The target was a MafI family immunity protein, with this sequence: MFKFIRRLFYYVQADKNLKEATALVAESLIQAGYPERVQDVYDNIEHNESGLALENLCENLYDFSCPVPQKAYDLLERSGLAMDVDKDYWERLKPLIVK

The starting design was a 78-residue minibinder: SKEEEKRRKRFEKMAKLLTMGINELRDSDDPTEEMFEIALKFARMLLRSARTPEERKKAEKLLRELKKAYAKWKKENN

This is the structural model for those sequences.
């Protein structure tokens, strides 16, 4: 049973999942008037700050009441669990989930 | 700063996770080559995340330990 290797695998995948989640919510952030917050996520990932990127994206989606597709939520959750980020960051987005 | 403290804590969590993964590979009866490759990819990610000489030294030590374990595994599985 390779519990920790599985954790490492999902951590390695977290950048990809976070980029995909960002793409799914980018239009909502742009329509809220914050196109720069989309680029901030990609910049943080490129600089190996994927945990900060996840935290900031979730905080922005929450603060601006942005709609969140179910798939984007699932990717944020998967990334957050892998990186051991505080669950509150994505769990508070549940009321914003659409479709 | 508060953001720098979060970064340091995350690096420490990553290093601890890698340590546990290396132990799991060494202690298991039947690790696969894919599992070593996953751990190597993570170790390189950890090294890229290092911002201080101390963090770099720690990441480099873990990478060396993993490479040693992988080399031993390859030798025993040829």
């Amino acid at each position: 049973m390779f519990k920790f290797i599985r954790r490492l695998f999902y951590y390695v995948q977290a950048d990809k999942n976070l980029k995909e989640a960002t793409a799914l919510v980018a239009e909502s952030l742009i329509q809220a008037g914050y196109p720069e917050r989309v680029q901030d996520v990609y910049d943080n990932i490129e600089h190996n700050e994927s945990g900060l990127a996840l935290e900031n994206l979730c905080e922005n989606l929450y603060d601006f009441s942005c709609p969140v597709p179910q798939k984007a939520y699932d990717l944020l959750e998967r990334s957050g669990l892998a990186m051991d980020v505080d669950k509150d960051y994505w769990e508070r987005l549940k009321p914003l989930i659409v479709k | 700063s508060k953001e720098e403290e979060k970064r340091r804590k995350r690096f420490e969590k990553m290093a601890k996770l890698l340590t546990m993964g290396i132990n799991e590979l060494r202690d298991s009866d039947d690790p696969t080559e894919e599992m070593f490759e996953i751990a190597l990819k993570f170790a390189r990610m950890l090294l890229r995340s290092a911002r201080t000489p101390e963090e770099r030294k720690k990441a480099e030590k873990l990478l060396r330990e993993l490479k040693k374990a992988y080399a031993k595994w390859k030798k025993e599985n040829n």

The site centred on a greasy stretch near the target's N-terminus, made of Phe2 and the helical residues Phe4, Ile5, Leu8, Phe9, Tyr11 and Val12. Beside it lay a polar rim that included Asn48, Glu49, Glu55 and Asp84. The binder met this surface with two helices. All structures and binding outcomes here came from computation, and none was measured in an experiment.

## Design 1: N23Q

Computed against the starting design, N23Q came out flat for binding. Neither asparagine nor the longer glutamine made lasting contact with the target from this spot on the binder's first helix, and the substitution was not kept.

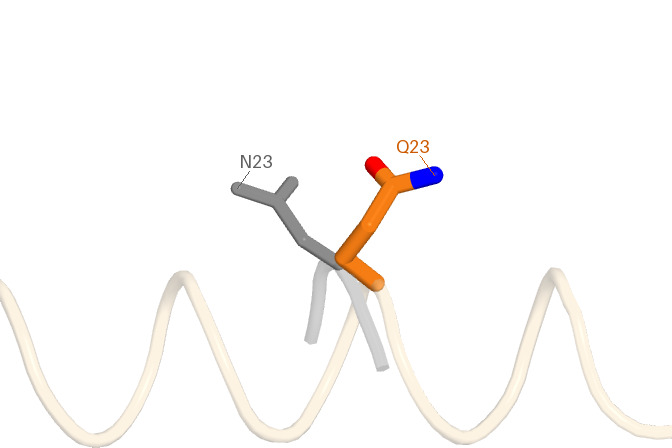
The N23Q site, with no target residue near enough to draw; close-ups show the old side chain in gray, the new one in orange and target residues in blue. Here and below, any dashes link polar atoms that lie close in one sampled model; the text follows the consensus of the predictions, so the two can differ.

## Design 2: R10D

For R10D, predicted binding held steady. The binder's Arg10, on the first helix, had rested against target Gly51 and formed a salt bridge with Glu55. Aspartate only grazed Gly51, and binder Lys13 also lost its hold on target Asp84. These charge pairs apparently added little, though Arg10 stayed.

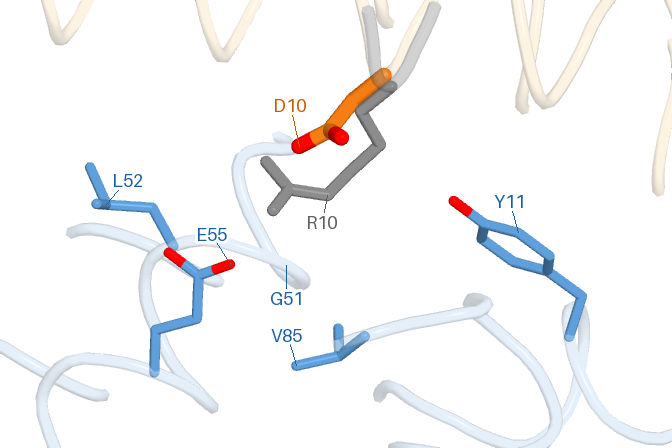
R10D among target Tyr11, Gly51, Leu52, Glu55 and Val85.

## Design 3: R51H

The R51H variant's modelled grip was no tighter or looser than before. Histidine gave up the salt bridge between the binder's loop residue Arg51 and target Glu49. Such bridges compete with water, which may explain the small effect. Arg51 remained.

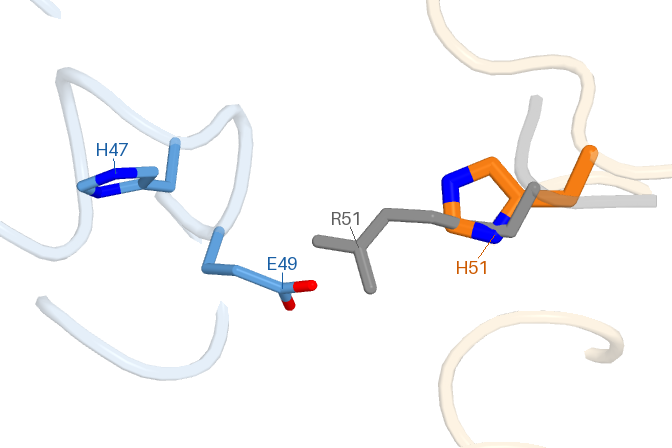
R51H beside target His47 and Glu49.

## Design 4: G21A

Against the best design so far, G21A was computed to be neutral for binding. On the binder's first helix, Gly21 had only skimmed target Phe4, Ile5 and Leu8. Alanine's methyl group settled against Phe4 and Leu8, but the closer fit brought no clear benefit and was dropped.

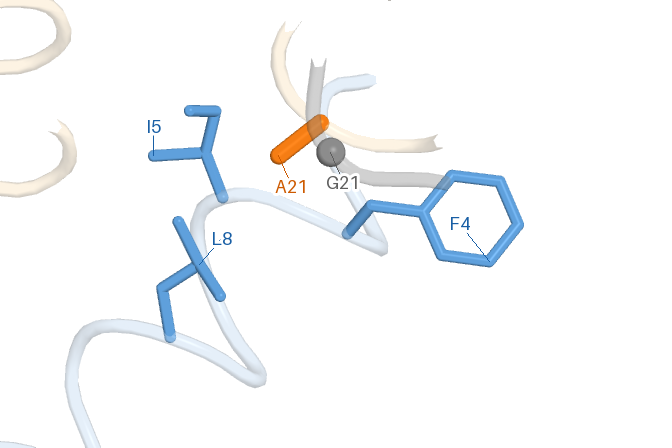
G21A facing target Phe4, Ile5 and Leu8.

## Design 5: E3I/F42W

For E3I/F42W, predicted binding was lower. Phe42, on the binder's second helix, had nestled among target Leu8, Tyr11 and Val12. Tryptophan lost Val12, and binder Met14 and Met45 each lost a hydrophobic contact, although Met45 gained a backbone hydrogen bond to target Asn48. The larger ring may have crowded this patch. However, E3I also removed a faint touch on target Leu52, so the blame could not be assigned. Both were discarded.

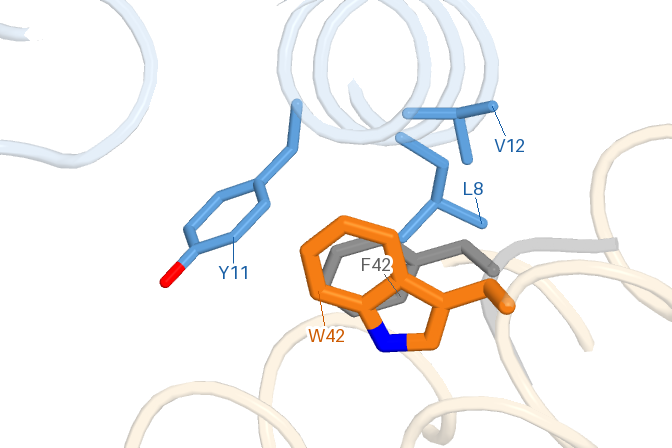
F42W against target Leu8, Tyr11 and Val12.

## Design 6: M35A

The M35A variant's expected grip was about the same as before. Alanine on the binder's second helix still reached target Phe2 and Ile5, suggesting that methionine's length was dispensable. It was not carried forward.

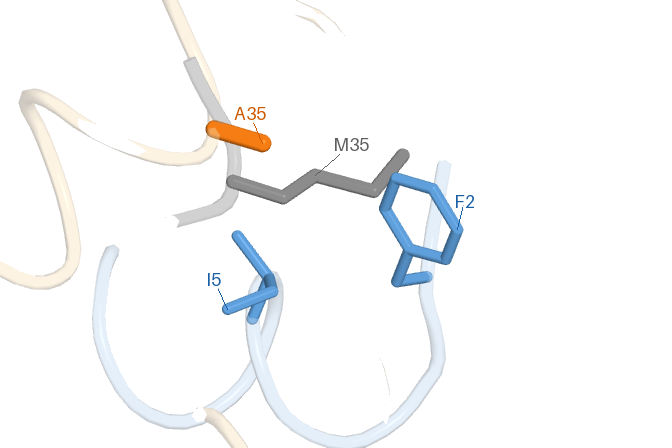
M35A next to target Phe2 and Ile5.

## Design 7: I38L

Compared with the best design so far, I38L was flat for computed binding. On the binder's second helix, leucine kept isoleucine's contact with target Phe9 but traded Ile5 and Leu8 for Val12. Either branched shape seemed to suit this greasy surface, and Ile38 stayed.

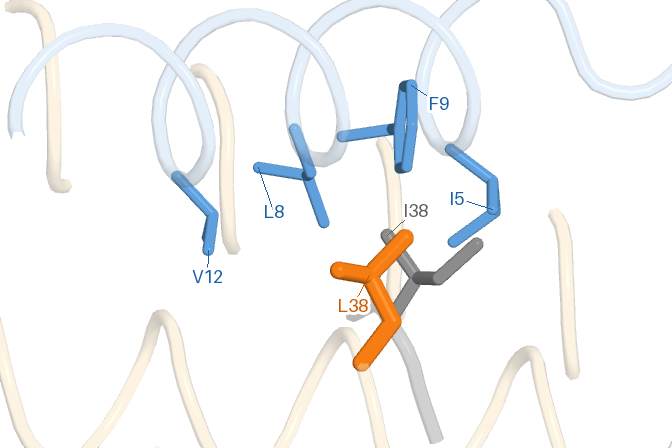
I38L with target Ile5, Leu8, Phe9 and Val12.

## Design 8: D30V

For D30V, modelled binding was steady. Like aspartate, valine in this binder loop only brushed target Phe2, so the added hydrophobicity seemed to find little use. The substitution was set aside.

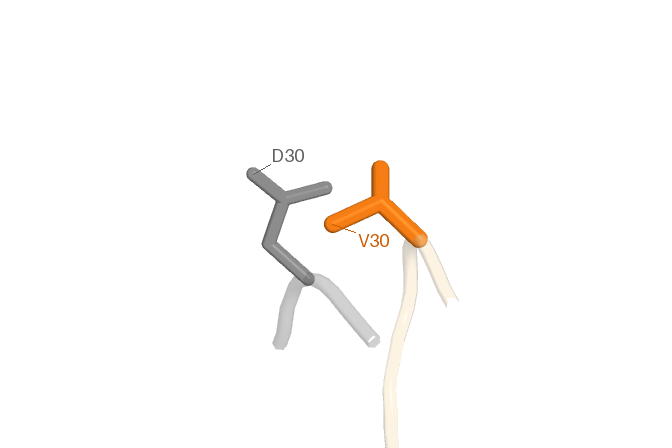
The D30V site, with no target residue close enough to show.

## Design 9: L25F/M35P

The L25F/M35P variant's predicted grip was neither tighter nor looser. Both binder positions, one on each helix, lost contact with target Ile5, while Pro35 still met target Phe2. Proline often disrupts helices, and the contacts did not explain why the pair cost so little. Neither was kept.

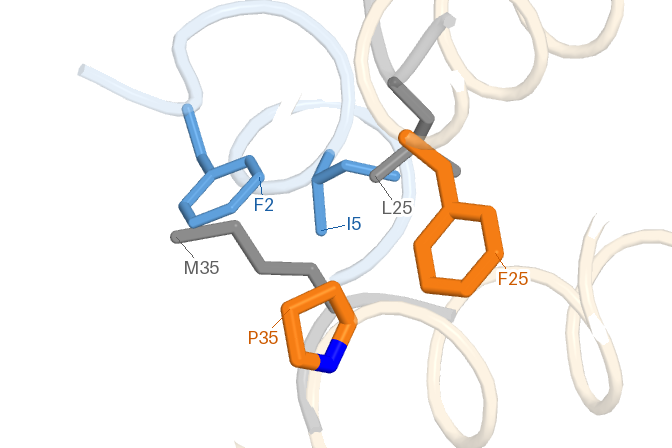
L25F/M35P near target Phe2 and Ile5.

## Design 10: R10N/F42H

Computed against the best design so far, R10N/F42H was flat for binding. Binder Asn10 traded the salt bridge with target Glu55 for a hydrogen bond to the backbone of Asn48. Binder His42 lost target Tyr11 and Val12, but stayed against Leu8 and hydrogen-bonded to its backbone. The new polar contacts may have offset the losses. The starting design still stood.

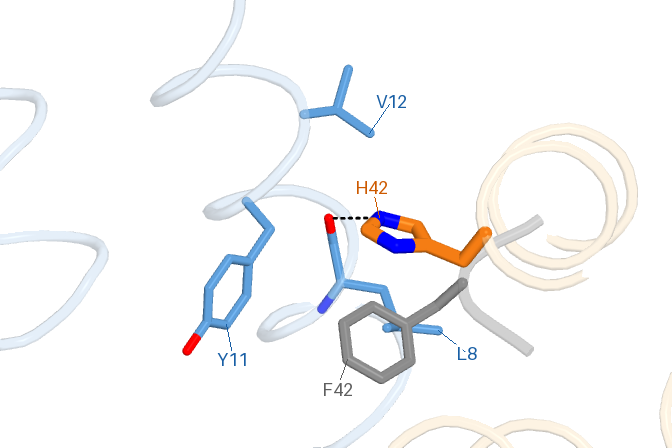
F42H alongside target Leu8, Tyr11 and Val12.

## Design 11: R48G

For R48G, predicted binding was higher. Arg48, on the binder's second helix, had made only glancing contact with the target's Asn48, whereas glycine formed a backbone hydrogen bond to it. Removing the side chain probably let the helix approach the target's loop more closely. This became the best design so far.

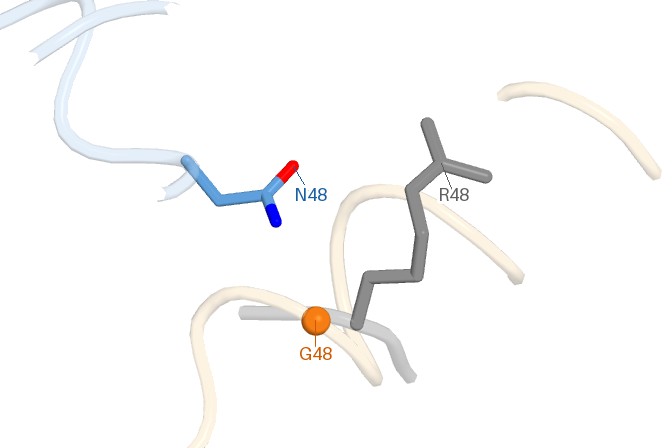
R48G opposite target Asn48.

## Design 12: K6I/E24P

The K6I/E24P variant's modelled grip was far looser than before. On the binder's first helix, Glu24 had lain against target Phe2 and Phe4 and hydrogen-bonded to the backbone of Lys3, Phe4 and Ile5. A carboxylate suits the start of a helix, where backbone NH groups lack partners, and proline kept only the Phe2 contact.

Meanwhile, binder Ile6 lost lysine's salt bridge to target Glu55 and hydrogen bond to Tyr89. Either substitution could have contributed, and both were rejected.

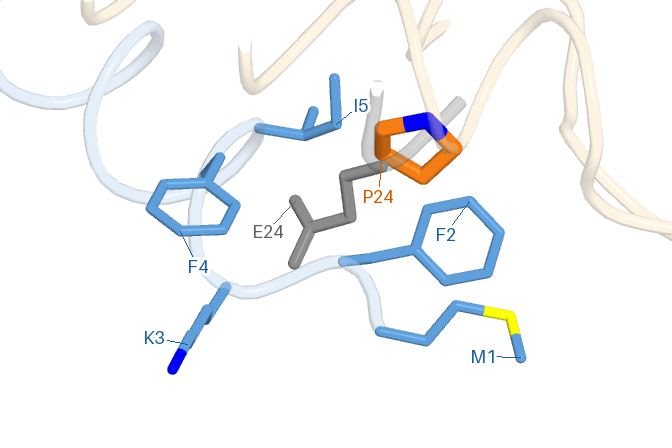
E24P beside target Met1 through Ile5.

## Design 13: E24Y/R51W

Against the best design so far, E24Y/R51W was computed to be strongly negative for binding. Binder Tyr24 touched target Phe2 and Ile5 but made none of glutamate's backbone hydrogen bonds. Binder Trp51 lost arginine's links to target His47 and Glu49. Since R51H had been tolerated earlier, position 24 was the likelier cause. The pair was dropped.

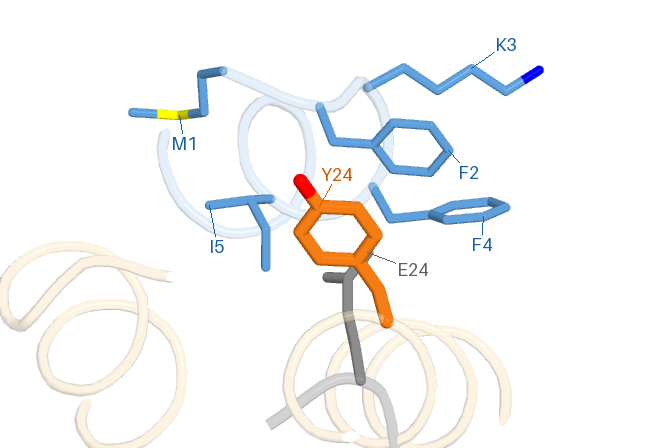
E24Y with target Met1 through Ile5.

## Design 14: K13Y/K16M

For K13Y/K16M, expected binding was higher. On the binder's first helix, Lys13 had offered a salt bridge to target Asp84. Tyrosine instead leaned against target Tyr11 and Asp84 and hydrogen-bonded to Arg7, its ring and hydroxyl suiting a partly greasy, partly polar patch.

Binder Met16 only brushed target Phe4, where lysine had made no lasting contact. Tyr13 therefore looked the likelier contributor, though it was never tested alone. Both joined R48G in the best design so far.

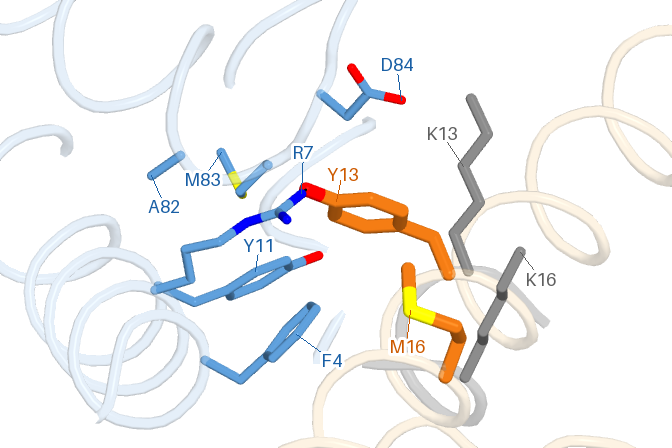
K13Y/K16M among target Phe4, Arg7, Tyr11, Ala82, Met83 and Asp84.

## Design 15: G48S

The G48S variant's predicted grip was looser than before. The binder's new serine sat against target Asn48, but the backbone hydrogen bond disappeared. Even a small side chain seemed to obstruct it, much as arginine had, so Gly48 stayed.

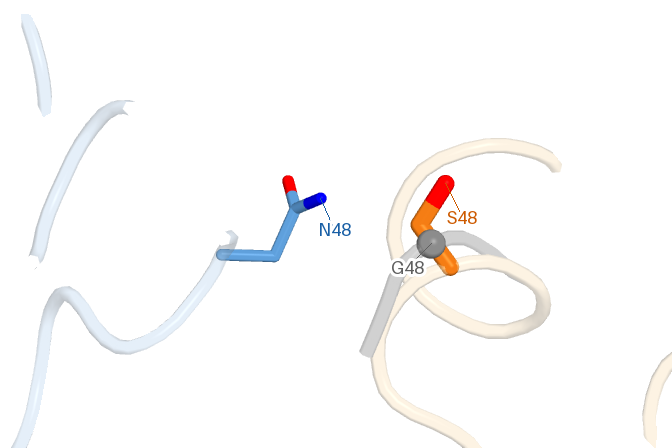
G48S facing target Asn48.

## Design 16: S49T

Compared with the best design so far, S49T was neutral for computed binding. On the binder's second helix, threonine's extra methyl group turned a light touch on target Asn48 into fuller contact, without evident benefit. Ser49 was retained.

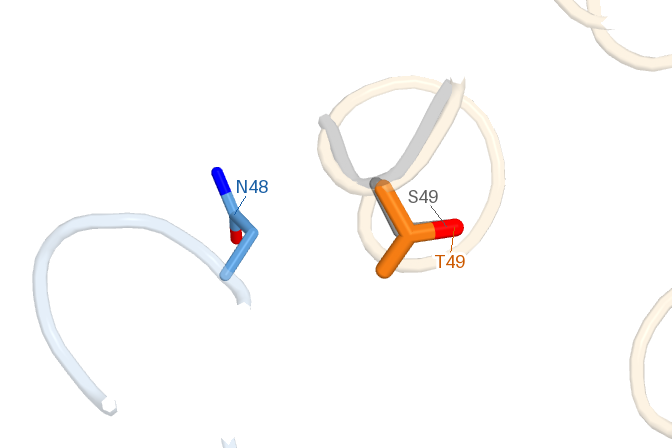
S49T next to target Asn48.

## Design 17: E24M/F42H

For E24M/F42H, predicted binding was far lower. Binder Met24 reached target Met1 and Ile5 but could not replace glutamate's backbone hydrogen bonds. Binder His42 lost target Val12, and binder Tyr13 lost its bond to target Arg7. F42H had been tolerated alongside R10N, so suspicion again fell on position 24. Neither substitution was kept.

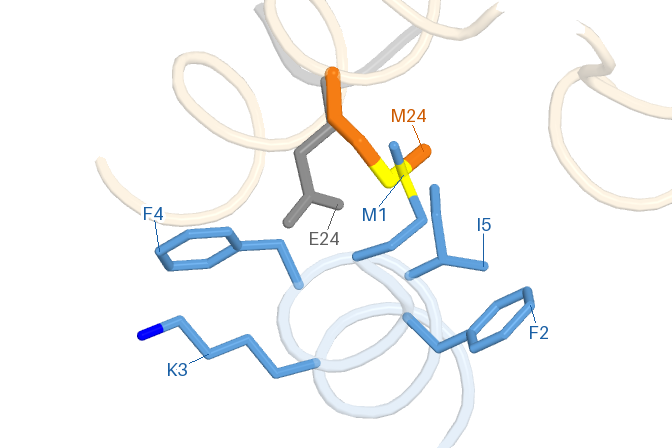
E24M near target Met1 through Ile5.

## Design 18: A15V/S49A

The A15V/S49A variant's modelled grip was essentially unchanged. Position 15 on the binder's first helix made no lasting target contact either way, and binder Ala49 grazed target Asn48 as serine had. The pair was not adopted.

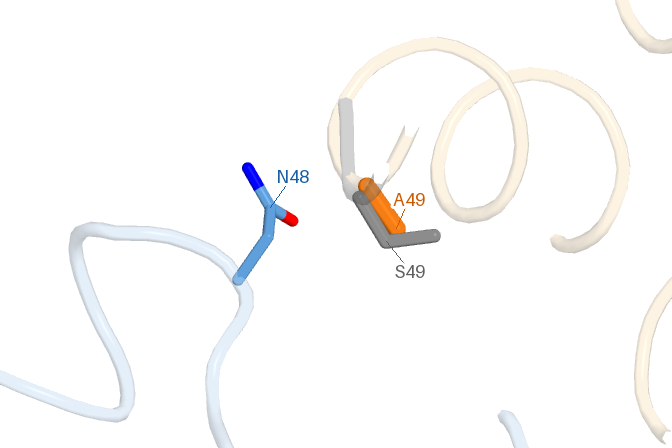
S49A beside target Asn48.

## The final design

The overall best was Design 14, carrying K13Y/K16M/R48G: SKEEEKRRKRFEYMAMLLTMGINELRDSDDPTEEMFEIALKFARMLLGSARTPEERKKAEKLLRELKKAYAKWKKENN

It was predicted to bind far better than the starting design, and its interface was modelled with confidence.

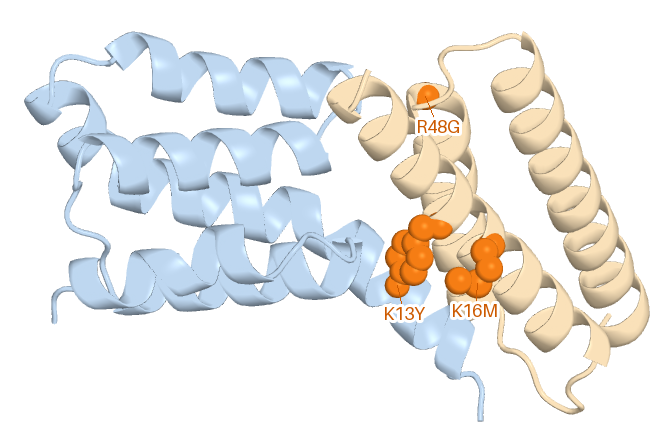
The final complex, with the target in pale blue, the binder in pale orange and side chains that differ from the start as orange spheres.

## What this target wants from a binder

The predictions favored a hydrophobic face over the target's N-terminal helix, supplied by binder Met14, Leu17, Met20, Leu25, Met35, Ile38, Phe42 and Met45. That face tolerated several reshapings, but none improved it. On the rim, binder Lys6, Arg10 and Arg51 met acidic target residues, though the latter two could each be replaced at little predicted cost.

The sharper preferences involved hydrogen bonds. The predictions favored glutamate at binder position 24 to cap the target's helix, glycine at 48 to let the backbone reach target Asn48, and tyrosine at 13, introduced together with Met16, to engage target Arg7, Tyr11 and Asp84.

They argued against a side chain at binder position 48 and, more tentatively, against tryptophan at 42. Above all, they argued against replacing Glu24. It was never changed alone, but every design that lost it was predicted to bind far worse.